# Swapping side chains in a minibinder for an IS200 family transposase

How does a small protein grip a surface that is partly greasy and partly polar? This site on an IS200 family transposase from Marinobacter mixes hydrophobic side chains with histidines along its β-strands. A binder must cover the former without stranding polar groups away from water. All structures and binding outcomes here come from computational prediction, not measurement.

Target sequence: MPRTQRFCPAGIPQHIVQRGNNRQVIFRGNSDQAFYTNLMKNYAEEHRVSLHAWVLMDNHVHFLATPETDKSISLFMQAIGRRYVRYFNRRYDRTGSLWEGRFPLCQPSCPVGGFA

Starting minibinder: MSEEVKEILVKPAKRMKFALEEKAKKYYPNPDKSDEFLEAFKRFLKTALENKENFVLPYVDPNGDISRLTIKTEDVDVKELLRLLGLEE

The two are predicted to dock like this:
Amino acid sequence: MPRTQRFCPAGIPQHIVQRGNNRQVIFRGNSDQAFYTNLMKNYAEEHRVSLHAWVLMDNHVHFLATPETDKSISLFMQAIGRRYVRYFNRRYDRTGSLWEGRFPLCQPSCPVGGFA
Amino acid sequence: MSEEVKEILVKPAKRMKFALEEKAKKYYPNPDKSDEFLEAFKRFLKTALENKENFVLPYVDPNGDISRLTIKTEDVDVKELLRLLGLEE
């Protein structure tokens, strides 16, 4: 199901936002941010994403990043999101989703091209 | 404002600007496209500063190790930082 090809073209810097559902907190302590940061580093390397800057707030994250391939950001966000939700749920005895939506589009001003 | 605060802001900002310009050249060998990258960063930075969101900027230290610079926007003069980075509007 190709849903990100037209919105995250290779070589074009993207501003990516991801929020917790219902504005819930996604980082409850410094160790959660440290775990997320390690995932960022590993998955950006694996999926060929250059991370230029980021914001980690208690209920959302922002990235400025440039993908090397048209699929790089989609794969990066999918991997980090799934792995972090597993960690967070185990850490805090939760089940279910953590993120608003499946994963965010490239930036708020990008055309919405996902399957609704 | 003490000289210590200014030195902290100037040094990280200069390293950040240099690193971003080198990355822009690497990803956008066409000079017209590198301006697009710098404008994207300017928008990201301005948003973080206006919303008082602390942000992290990776950099390469003199030993070649990747480190990060955390900017606490509550502790910076926004106009001075934008000026030093060449990001004034």
């Amino acid at each position: 199901m190709p849903r990100t090809q037209r919105f995250c073209p290779a070589g074009i810097p993207q501003h990516i936002v991801q929020r917790g559902n219902n504005r819930q907190v996604i980082f409850r302590g410094n160790s959660d941010q440290a775990f997320y940061t390690n995932l960022m580093k590993n998955y950006a390397e694996e999926h060929r994403v250059s991370l230029h800057a980021w914001v980690l707030m208690d209920n959302h994250v922002h990235f400025l990043a440039t993908p090397e391939t048209d699929k790089s950001i989609s794969l990066f966000m999918q991997a980090i999101g799934r792995r972090y939700v597993r960690y967070f749920n185990r850490r805090y005895d939760r089940t279910g989703s953590l993120w608003e939506g499946r994963f965010p589009l490239c930036q708020p001003s990008c055309p919405v091209g996902g399957f609704a | 404002m003490s000289e210590e605060v200014k030195e902290i802001l100037v040094k990280p900002a200069k390293r950040m600007k240099f690193a971003l310009e080198e990355k822009a050249k690497k990803y956008y060998p066409n000079p017209d496209k590198s301006d697009e990258f710098l404008e994207a960063f300017k928008r990201f930075l301005k948003t973080a500063l206006e919303n008082k969101e602390n942000f992290v900027l990776p950099y390469v230290d003199p030993n070649g190790d990747i480190s990060r610079l955390t900017i606490k926007t509550e502790d910076v003069d926004v106009k001075e930082l934008l000026r030093l980075l060449g990001l004034e509007e």

At the start, the binder's second helix lays Phe37, Ala40, Phe41 and Phe44 against the target, while its first strand pairs with target Trp54 through the backbone of Val56. In each round, a script makes swaps in the current lead, the best binder so far, and the variant is compared with that lead.

## Round 1: Tyr28 to Gly and Phe44 to Met

With Tyr28 to Gly and Phe44 to Met, interaction with the target is predicted to be disfavoured. Loop residue Tyr28 hydrogen-bonds to the backbone of target Gly11 and touches Pro13, while Phe44 nestles among target His15, Ala53, Trp54, Val55 and Leu64. The variant, missing both rings, cannot be placed reliably on the target. Either loss could be responsible, and neither swap is kept.

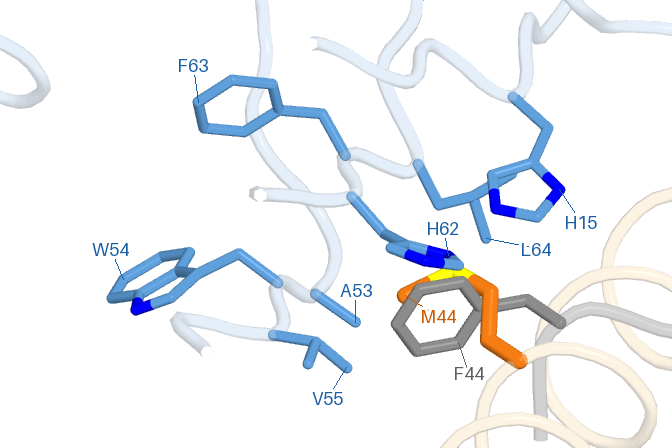
Phe44 (gray) to Met (orange) near target His15, Trp54 and Leu64 (blue), with the variant laid onto the earlier pose. Each close-up shows one of several predicted models, with close polar atoms joined by dashes; the text follows the consensus of the predictions, so the two can differ.

## Round 2: Glu36 to Gln and Phe44 to Tyr

Glu36 to Gln with Phe44 to Tyr probably binds more loosely than the current lead, by prediction. Glu36, in the second helix, has no lasting target contact. Tyrosine keeps the ring at 44 but adds a hydroxyl that may lack room or a partner. With no dependable binding geometry to confirm that, the cause stays uncertain; both are dropped.

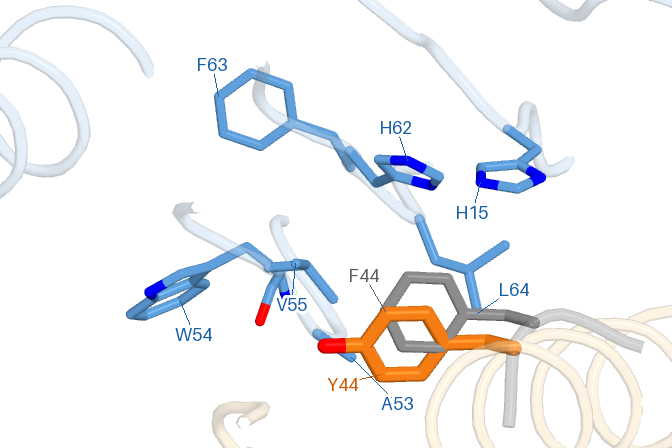
Phe44 to Tyr near target His15, Trp54 and Leu64, with the variant laid onto the earlier pose.

## Round 3: Phe44 to Leu

With Phe44 to Leu applied, predicted binding is reduced. The contacts around the phenylalanine give way to an uncertain placement, and Phe44 stays. This lone swap suggests that hydrophobicity is insufficient here: branched leucine presumably cannot fill the space as a broad, flat ring does.

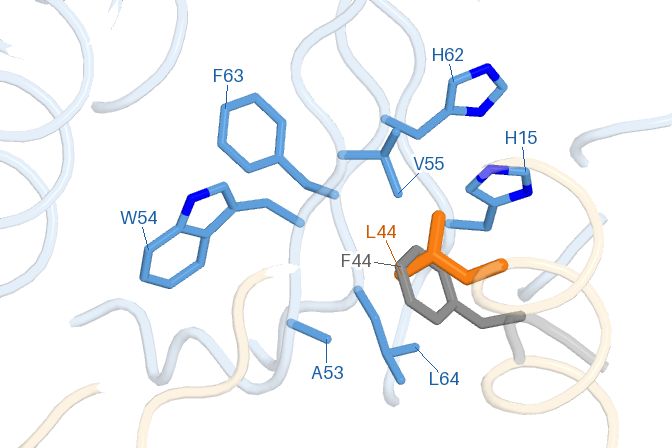
Phe44 to Leu near target His15, Ala53, Trp54 and Leu64.

## Round 4: Arg43 to Glu

Arg43 to Glu is expected to raise affinity for the target. The arginine, in the second helix, has no consistent contact; the glutamate only grazes target His15, and binder Tyr27 loses its hydrogen bond to target Ser50. The charge reversal may matter, but the contacts do not explain the gain. Glu43 joins the current lead.

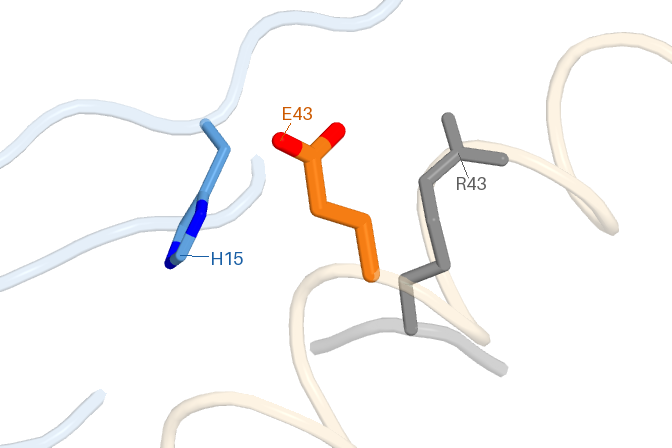
Arg43 to Glu beside target His15.

## Round 5: Lys33 to Phe and Pro58 to Phe

Under Lys33 to Phe and Pro58 to Phe, the modelled interaction is strongly disfavoured. Lys33, in the second helix, brushes target Gly11, and Pro58, in the first strand, rests against target His52 and Trp54. With bulky rings at both positions, no trustworthy complex emerges, so the blame cannot be divided. Neither is kept.

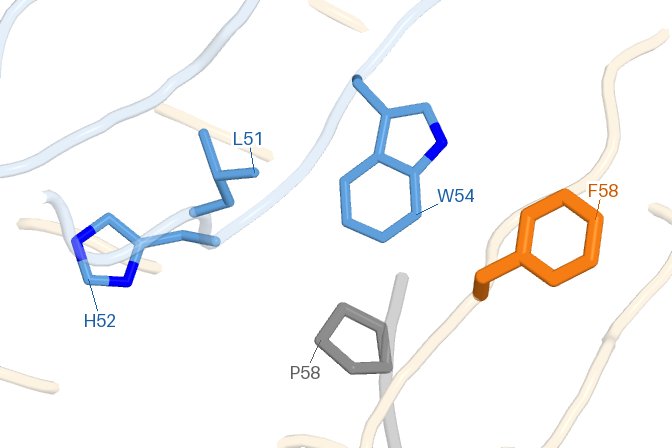
Pro58 to Phe near target Leu51, His52 and Trp54, with the variant laid onto the earlier pose.

## Round 6: Pro29 to Lys and Lys33 to Phe

Pro29 to Lys with Lys33 to Phe is predicted to be looser than the current lead. Lys29 reaches target Ser50 from a loop position that had no regular contact, while Phe33 gives up the faint touch on target Gly11. Freeing the loop from proline or exposing a greasy ring could carry a cost. Both are discarded.

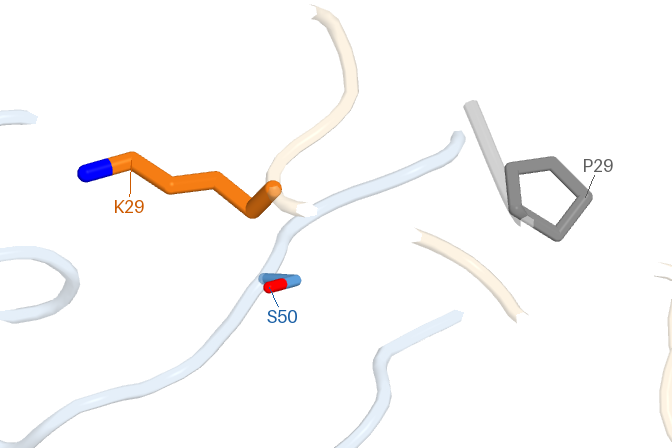
Pro29 to Lys beside target Ser50, with the old binder laid onto the new pose.

## Round 7: Phe44 to Tyr and Val56 to Leu

With Phe44 to Tyr and Val56 to Leu applied, predicted binding falls sharply. In the current lead, Phe44 also reaches target His62 and Phe63, and Val56 lies against target Trp54, bonding to its backbone. The variant has no reliable placement. The added hydroxyl and leucine's weaker preference for strands are both plausible causes, and neither swap survives.

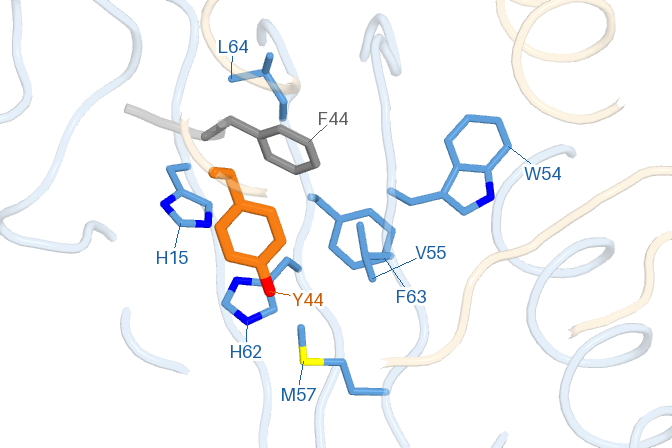
Phe44 to Tyr near target His15, Trp54, His62 and Phe63.

## Round 8: Phe44 to His and Arg68 to Lys

Phe44 to His with Arg68 to Lys is expected to lower affinity greatly. Histidine puts a smaller, polar ring in Phe44's largely hydrophobic niche. Lysine keeps the charge of Arg68, in the second strand, but lacks the flat guanidinium group that can suit its neighbour, target Trp54. The complex becomes too uncertain to interpret, and both are dropped.

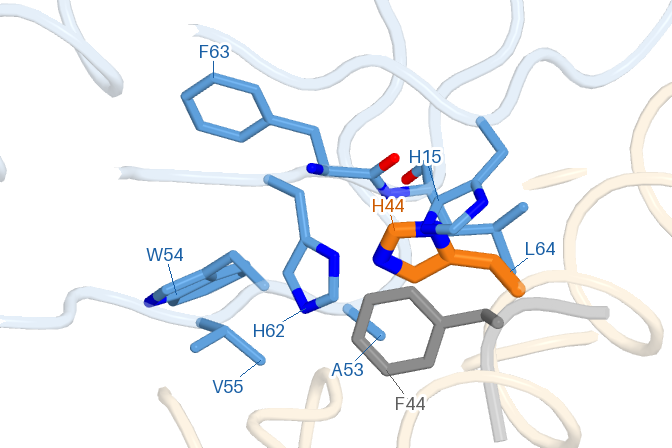
Phe44 to His near target His15, Trp54 and His62, with the variant laid onto the earlier pose.

## Round 9: Leu57 to Asp

Under Leu57 to Asp, interaction with the target is predicted to be heavily disfavoured. Leu57, in the first strand, sits against target Ala53, whereas the aspartate variant finds no convincing fit. A methyl group offers a carboxylate nothing in exchange for lost water, and aspartate is a poor strand former; either could explain the result. Leu57 stays.

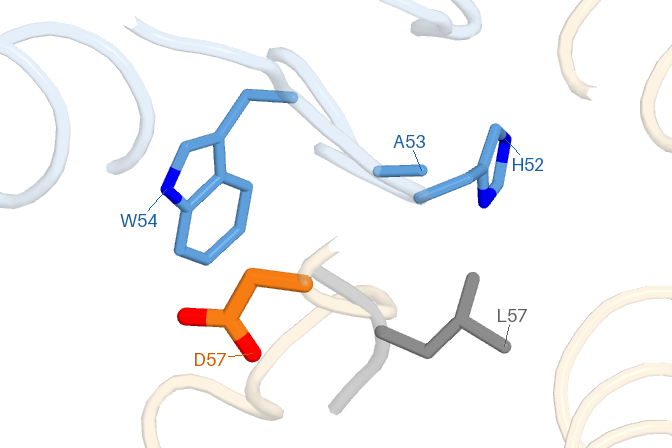
Leu57 to Asp near target His52, Ala53 and Trp54.

## Round 10: Pro58 to Phe and Val60 to Ile

Pro58 to Phe with Val60 to Ile is predicted to bind far more tightly than the current lead. Pro58 rested on target His52 and Trp54; Phe58 now bonds backbone to backbone with Trp54 and leans on Trp54 and Leu56. Ile60, where valine had no steady partner, pairs with the backbone of target His52 and also touches Trp54.

The binder shifts: its Phe55 meets target Val55 and Met57, its Ile66 meets target Trp54, and its Glu53 leaves target Val55, Met57 and His60. Proline lacks a backbone NH, so replacing it plausibly permits better strand pairing. Yet Phe58 also appeared in round 5, so its value seems to depend on context. Both swaps are carried forward.

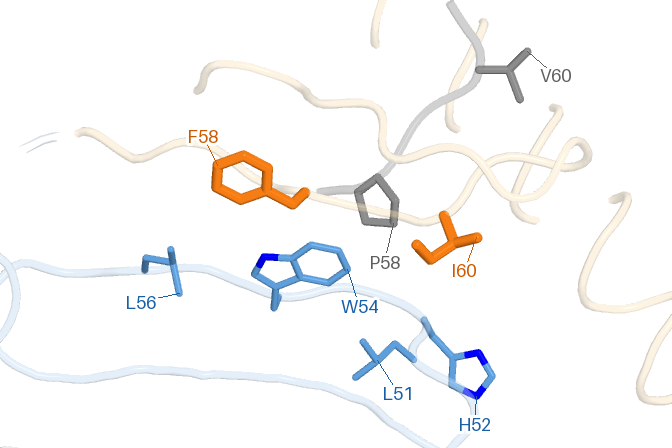
Pro58 to Phe and Val60 to Ile near target His52, Trp54 and Leu56, with the old binder laid onto the new pose.

## Round 11: Phe37 to Leu and Phe44 to Ala

With Phe37 to Leu and Phe44 to Ala applied, modelled binding is greatly reduced. Phe37 covers target His52, and Phe44 remains surrounded by target residues including His15, Trp54 and Leu64. Shrinking both probably hollows out the helix's contact face, and the variant cannot be positioned with confidence. Both phenylalanines stay.

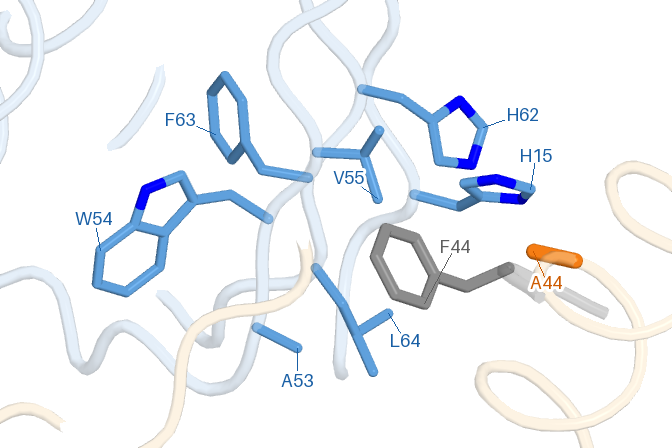
Phe44 to Ala near target His15, Trp54 and Leu64, with the variant laid onto the earlier pose.

## Round 12: Ala48 to Ser

Ala48 to Ser is expected to leave affinity about intact. From the second helix, both side chains just skim target Val55, Met57 and His62. A residue this small apparently buries too little for the hydroxyl to matter. The current lead keeps alanine.

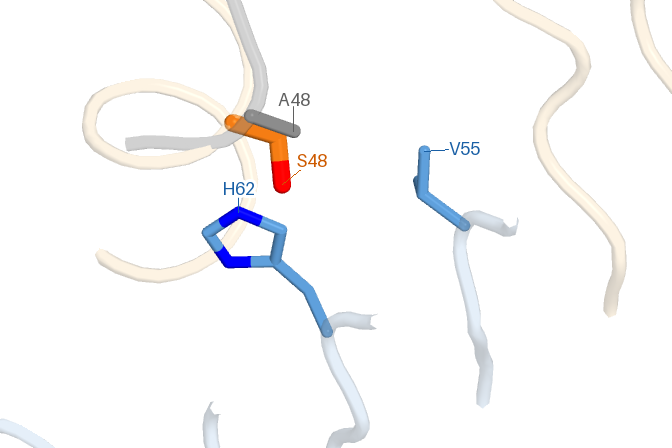
Ala48 to Ser near target Val55 and His62.

## Round 13: Phe41 to Gln and Thr47 to Lys

Under Phe41 to Gln and Thr47 to Lys, the computed interaction is strongly disfavoured. Phe41 contacts target Ala53 and Leu64, whereas glutamine only brushes Leu64. Lys47 retains threonine's contact with target His15 but loses His62. Although binder Leu20 gains target His52, the second helix covers less of the site, which may explain the decline. Neither swap is kept.

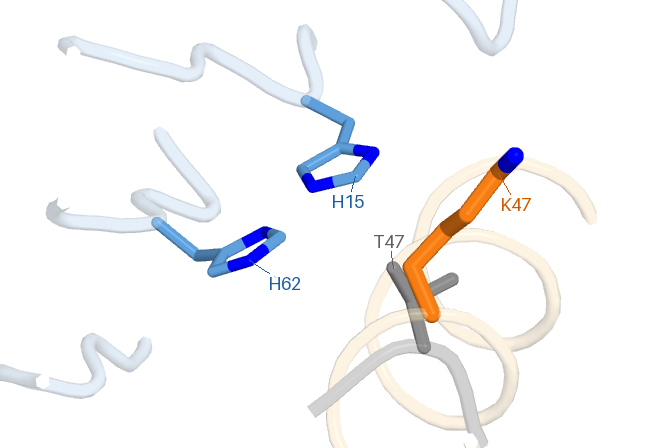
Thr47 to Lys near target His15 and His62.

## Round 14: Tyr59 to Phe and Ile66 to Thr

Tyr59 to Phe with Ile66 to Thr probably binds more tightly than the current lead, by prediction. Thr66, in the second strand, preserves isoleucine's contact with target Trp54 and adds a hydrogen bond to target Lys41. Phe59 only skims target His52 and Ala53, where tyrosine rested on Ala53, and binder Phe58 loses target Leu56. The new bond may help, though its share cannot be isolated. Both enter the current lead.

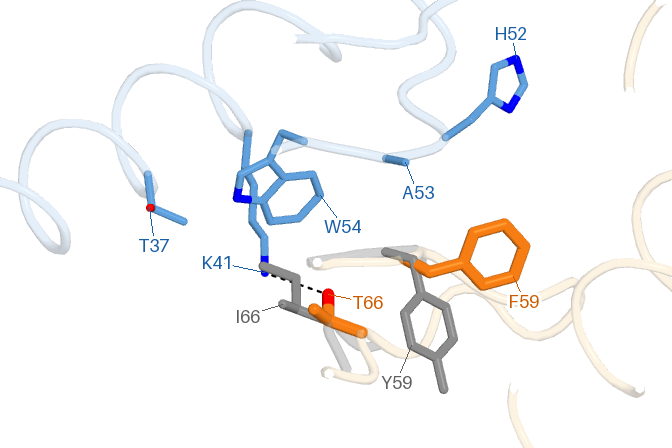
Ile66 to Thr and Tyr59 to Phe near target Lys41, His52, Ala53 and Trp54.

## Round 15: Lys33 to Phe and Phe44 to Met

With Lys33 to Phe and Phe44 to Met applied, predicted binding drops steeply. Phe33 reaches target Gly11, Ile12 and Pro13, which lysine did not hold, but Met44 loses the ring's contacts with target Trp54 and Phe63. The binder shifts, breaking its Lys23 hydrogen bond to target His52 and bringing its Glu53 near the like-charged target Asp58. New peripheral contacts apparently cannot offset these changes, and both swaps are dropped.

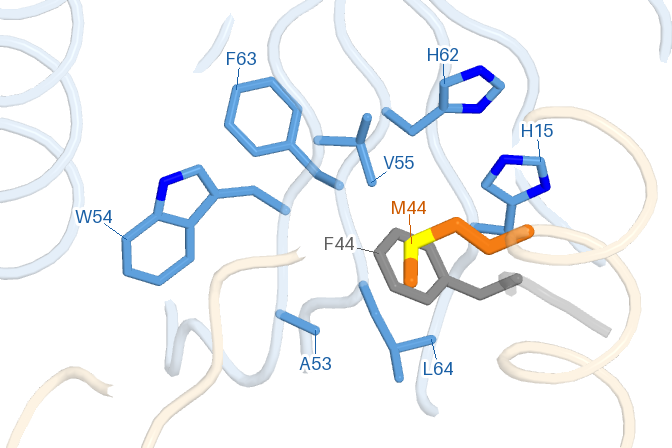
Phe44 to Met near target His15, Trp54, Phe63 and Leu64.

## Round 16: Phe44 to Gly and Phe55 to Trp

Phe44 to Gly with Phe55 to Trp is expected to lower affinity severely. Glycine empties the niche beside target His15 and Leu64 and tends to destabilize helices. Tryptophan may crowd the spot where Phe55 meets target Val55 and Met57. No credible arrangement emerges to separate these possibilities, and neither is kept.

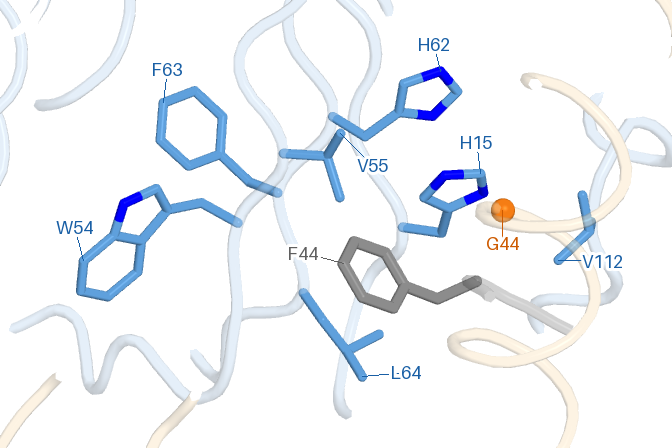
Phe44 to Gly near target His15, Trp54, His62 and Leu64.

## Round 17: Phe58 to Pro

Under Phe58 to Pro, interaction with the target is predicted to be strongly disfavoured. Proline touches target His52 and Trp54 but forfeits the backbone hydrogen bond to Trp54. The binder shifts, regaining Glu53's contacts with target Val55 and His60 while losing Lys23's hydrogen bonds to target Leu51 and His52. This lone reversal shows that Phe58 matters in the present background, probably through its backbone NH, its ring or both. It stays.

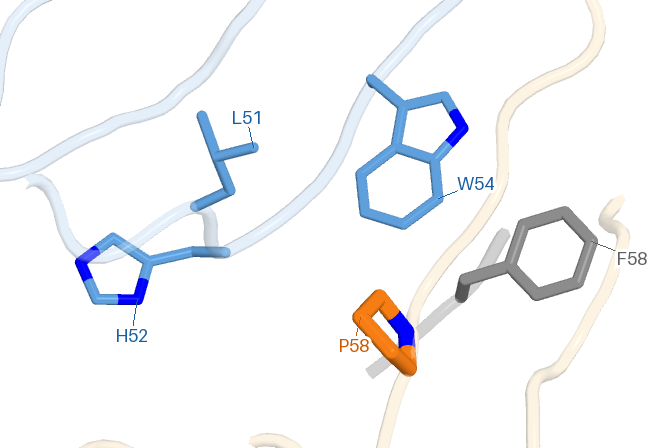
Phe58 to Pro near target Leu51, His52 and Trp54, with the old binder laid onto the new pose.

## Round 18: Glu36 to Leu and Ala48 to Val

Glu36 to Leu with Ala48 to Val is predicted to be tighter than the current lead. Leu36 settles against target Ile12 and Pro13, where glutamate had no lasting partner. Val48 turns alanine's faint touches on target Val55 and His62 into firm contact. Added hydrophobic burial at either position may outweigh the loss of binder Lys23's bond to target Leu51 and binder Thr47's contact with target His62. Both are carried forward.

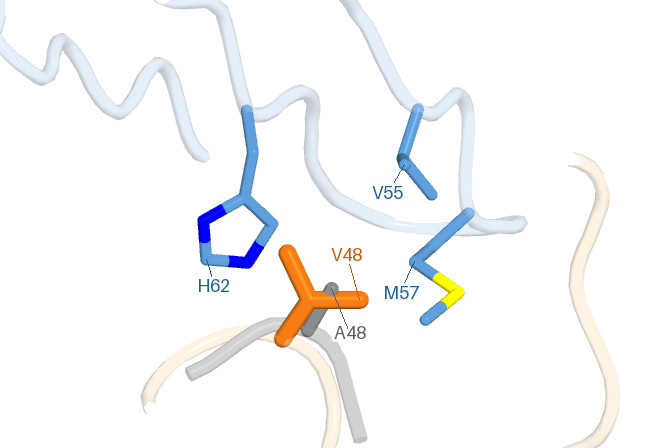
Ala48 to Val near target Val55, Met57 and His62.

## Round 19: Tyr27 to Leu and Phe44 to Met

With Tyr27 to Leu and Phe44 to Met applied, modelled binding is reduced. Leu27, in the first helix, grazes target His52, where tyrosine had no steady contact. Met44 keeps most of the ring's neighbours, trading target Phe63 for Val55. Despite some gains along the second helix, binder Lys23 releases target His52 and binder Ile60 leaves target Leu51. Those losses may account for the result; neither swap is kept.

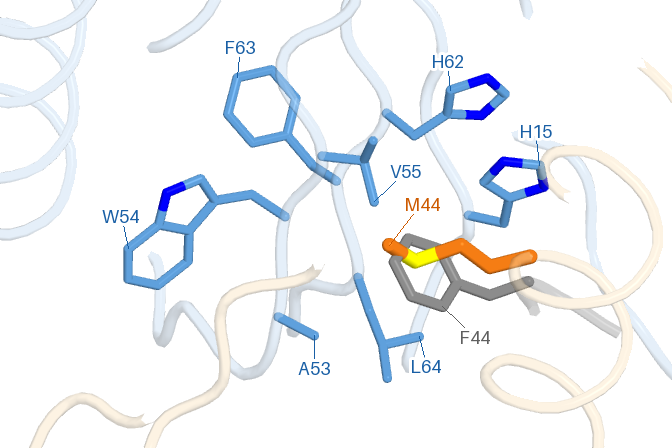
Phe44 to Met near target Trp54, Val55, Phe63 and Leu64.

## What this target wants from a binder

The best design overall comes from round 18. It carries Leu36, Glu43, Val48, Phe58, Phe59, Ile60 and Thr66, and is predicted to bind far better than the start, with a confidently modelled interface.

Final minibinder: MSEEVKEILVKPAKRMKFALEEKAKKYYPNPDKSDLFLEAFKEFLKTVLENKENFVLFFIDPNGDTSRLTIKTEDVDVKELLRLLGLEE

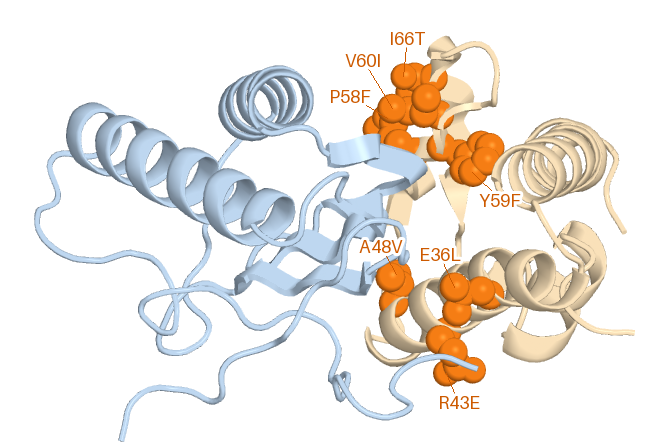
The final complex, with the target pale blue, the binder pale orange and side chains that differ from the start as orange spheres.

The predictions favour a hydrophobic helix face centred on binder Phe44, whose ring sits among target His15, Ala53, Trp54, His62, Phe63 and Leu64. Every variant replacing it fares worse, although only leucine is tested alone. Binder Phe37 and Phe41 add aromatic cover, while the aliphatic Leu36 and Val48, adopted together, extend the face toward target Ile12 and Val55.

They also favour a strand that pairs with the target's backbone: binder Phe58 with target Trp54 and binder Ile60 with target His52, with binder Phe55 covering target Val55 and Met57. Polar side chains suit the edges, where binder Lys23 and Asn51 hydrogen-bond to target His52 and His60. Binder Thr66 still touches target Trp54, though its bond to target Lys41 is not evident in the final model. Glu43 is favoured for unclear reasons, and binder Glu53 remains near target Asp58, a possible repulsion.

The predictions argue against replacing binder Phe44, putting aspartate at 57, or restoring proline at 58 once the strands have paired in this way. Phenylalanine at 33 and glutamine at 41 also appear only in variants predicted to bind more weakly, though always alongside another swap.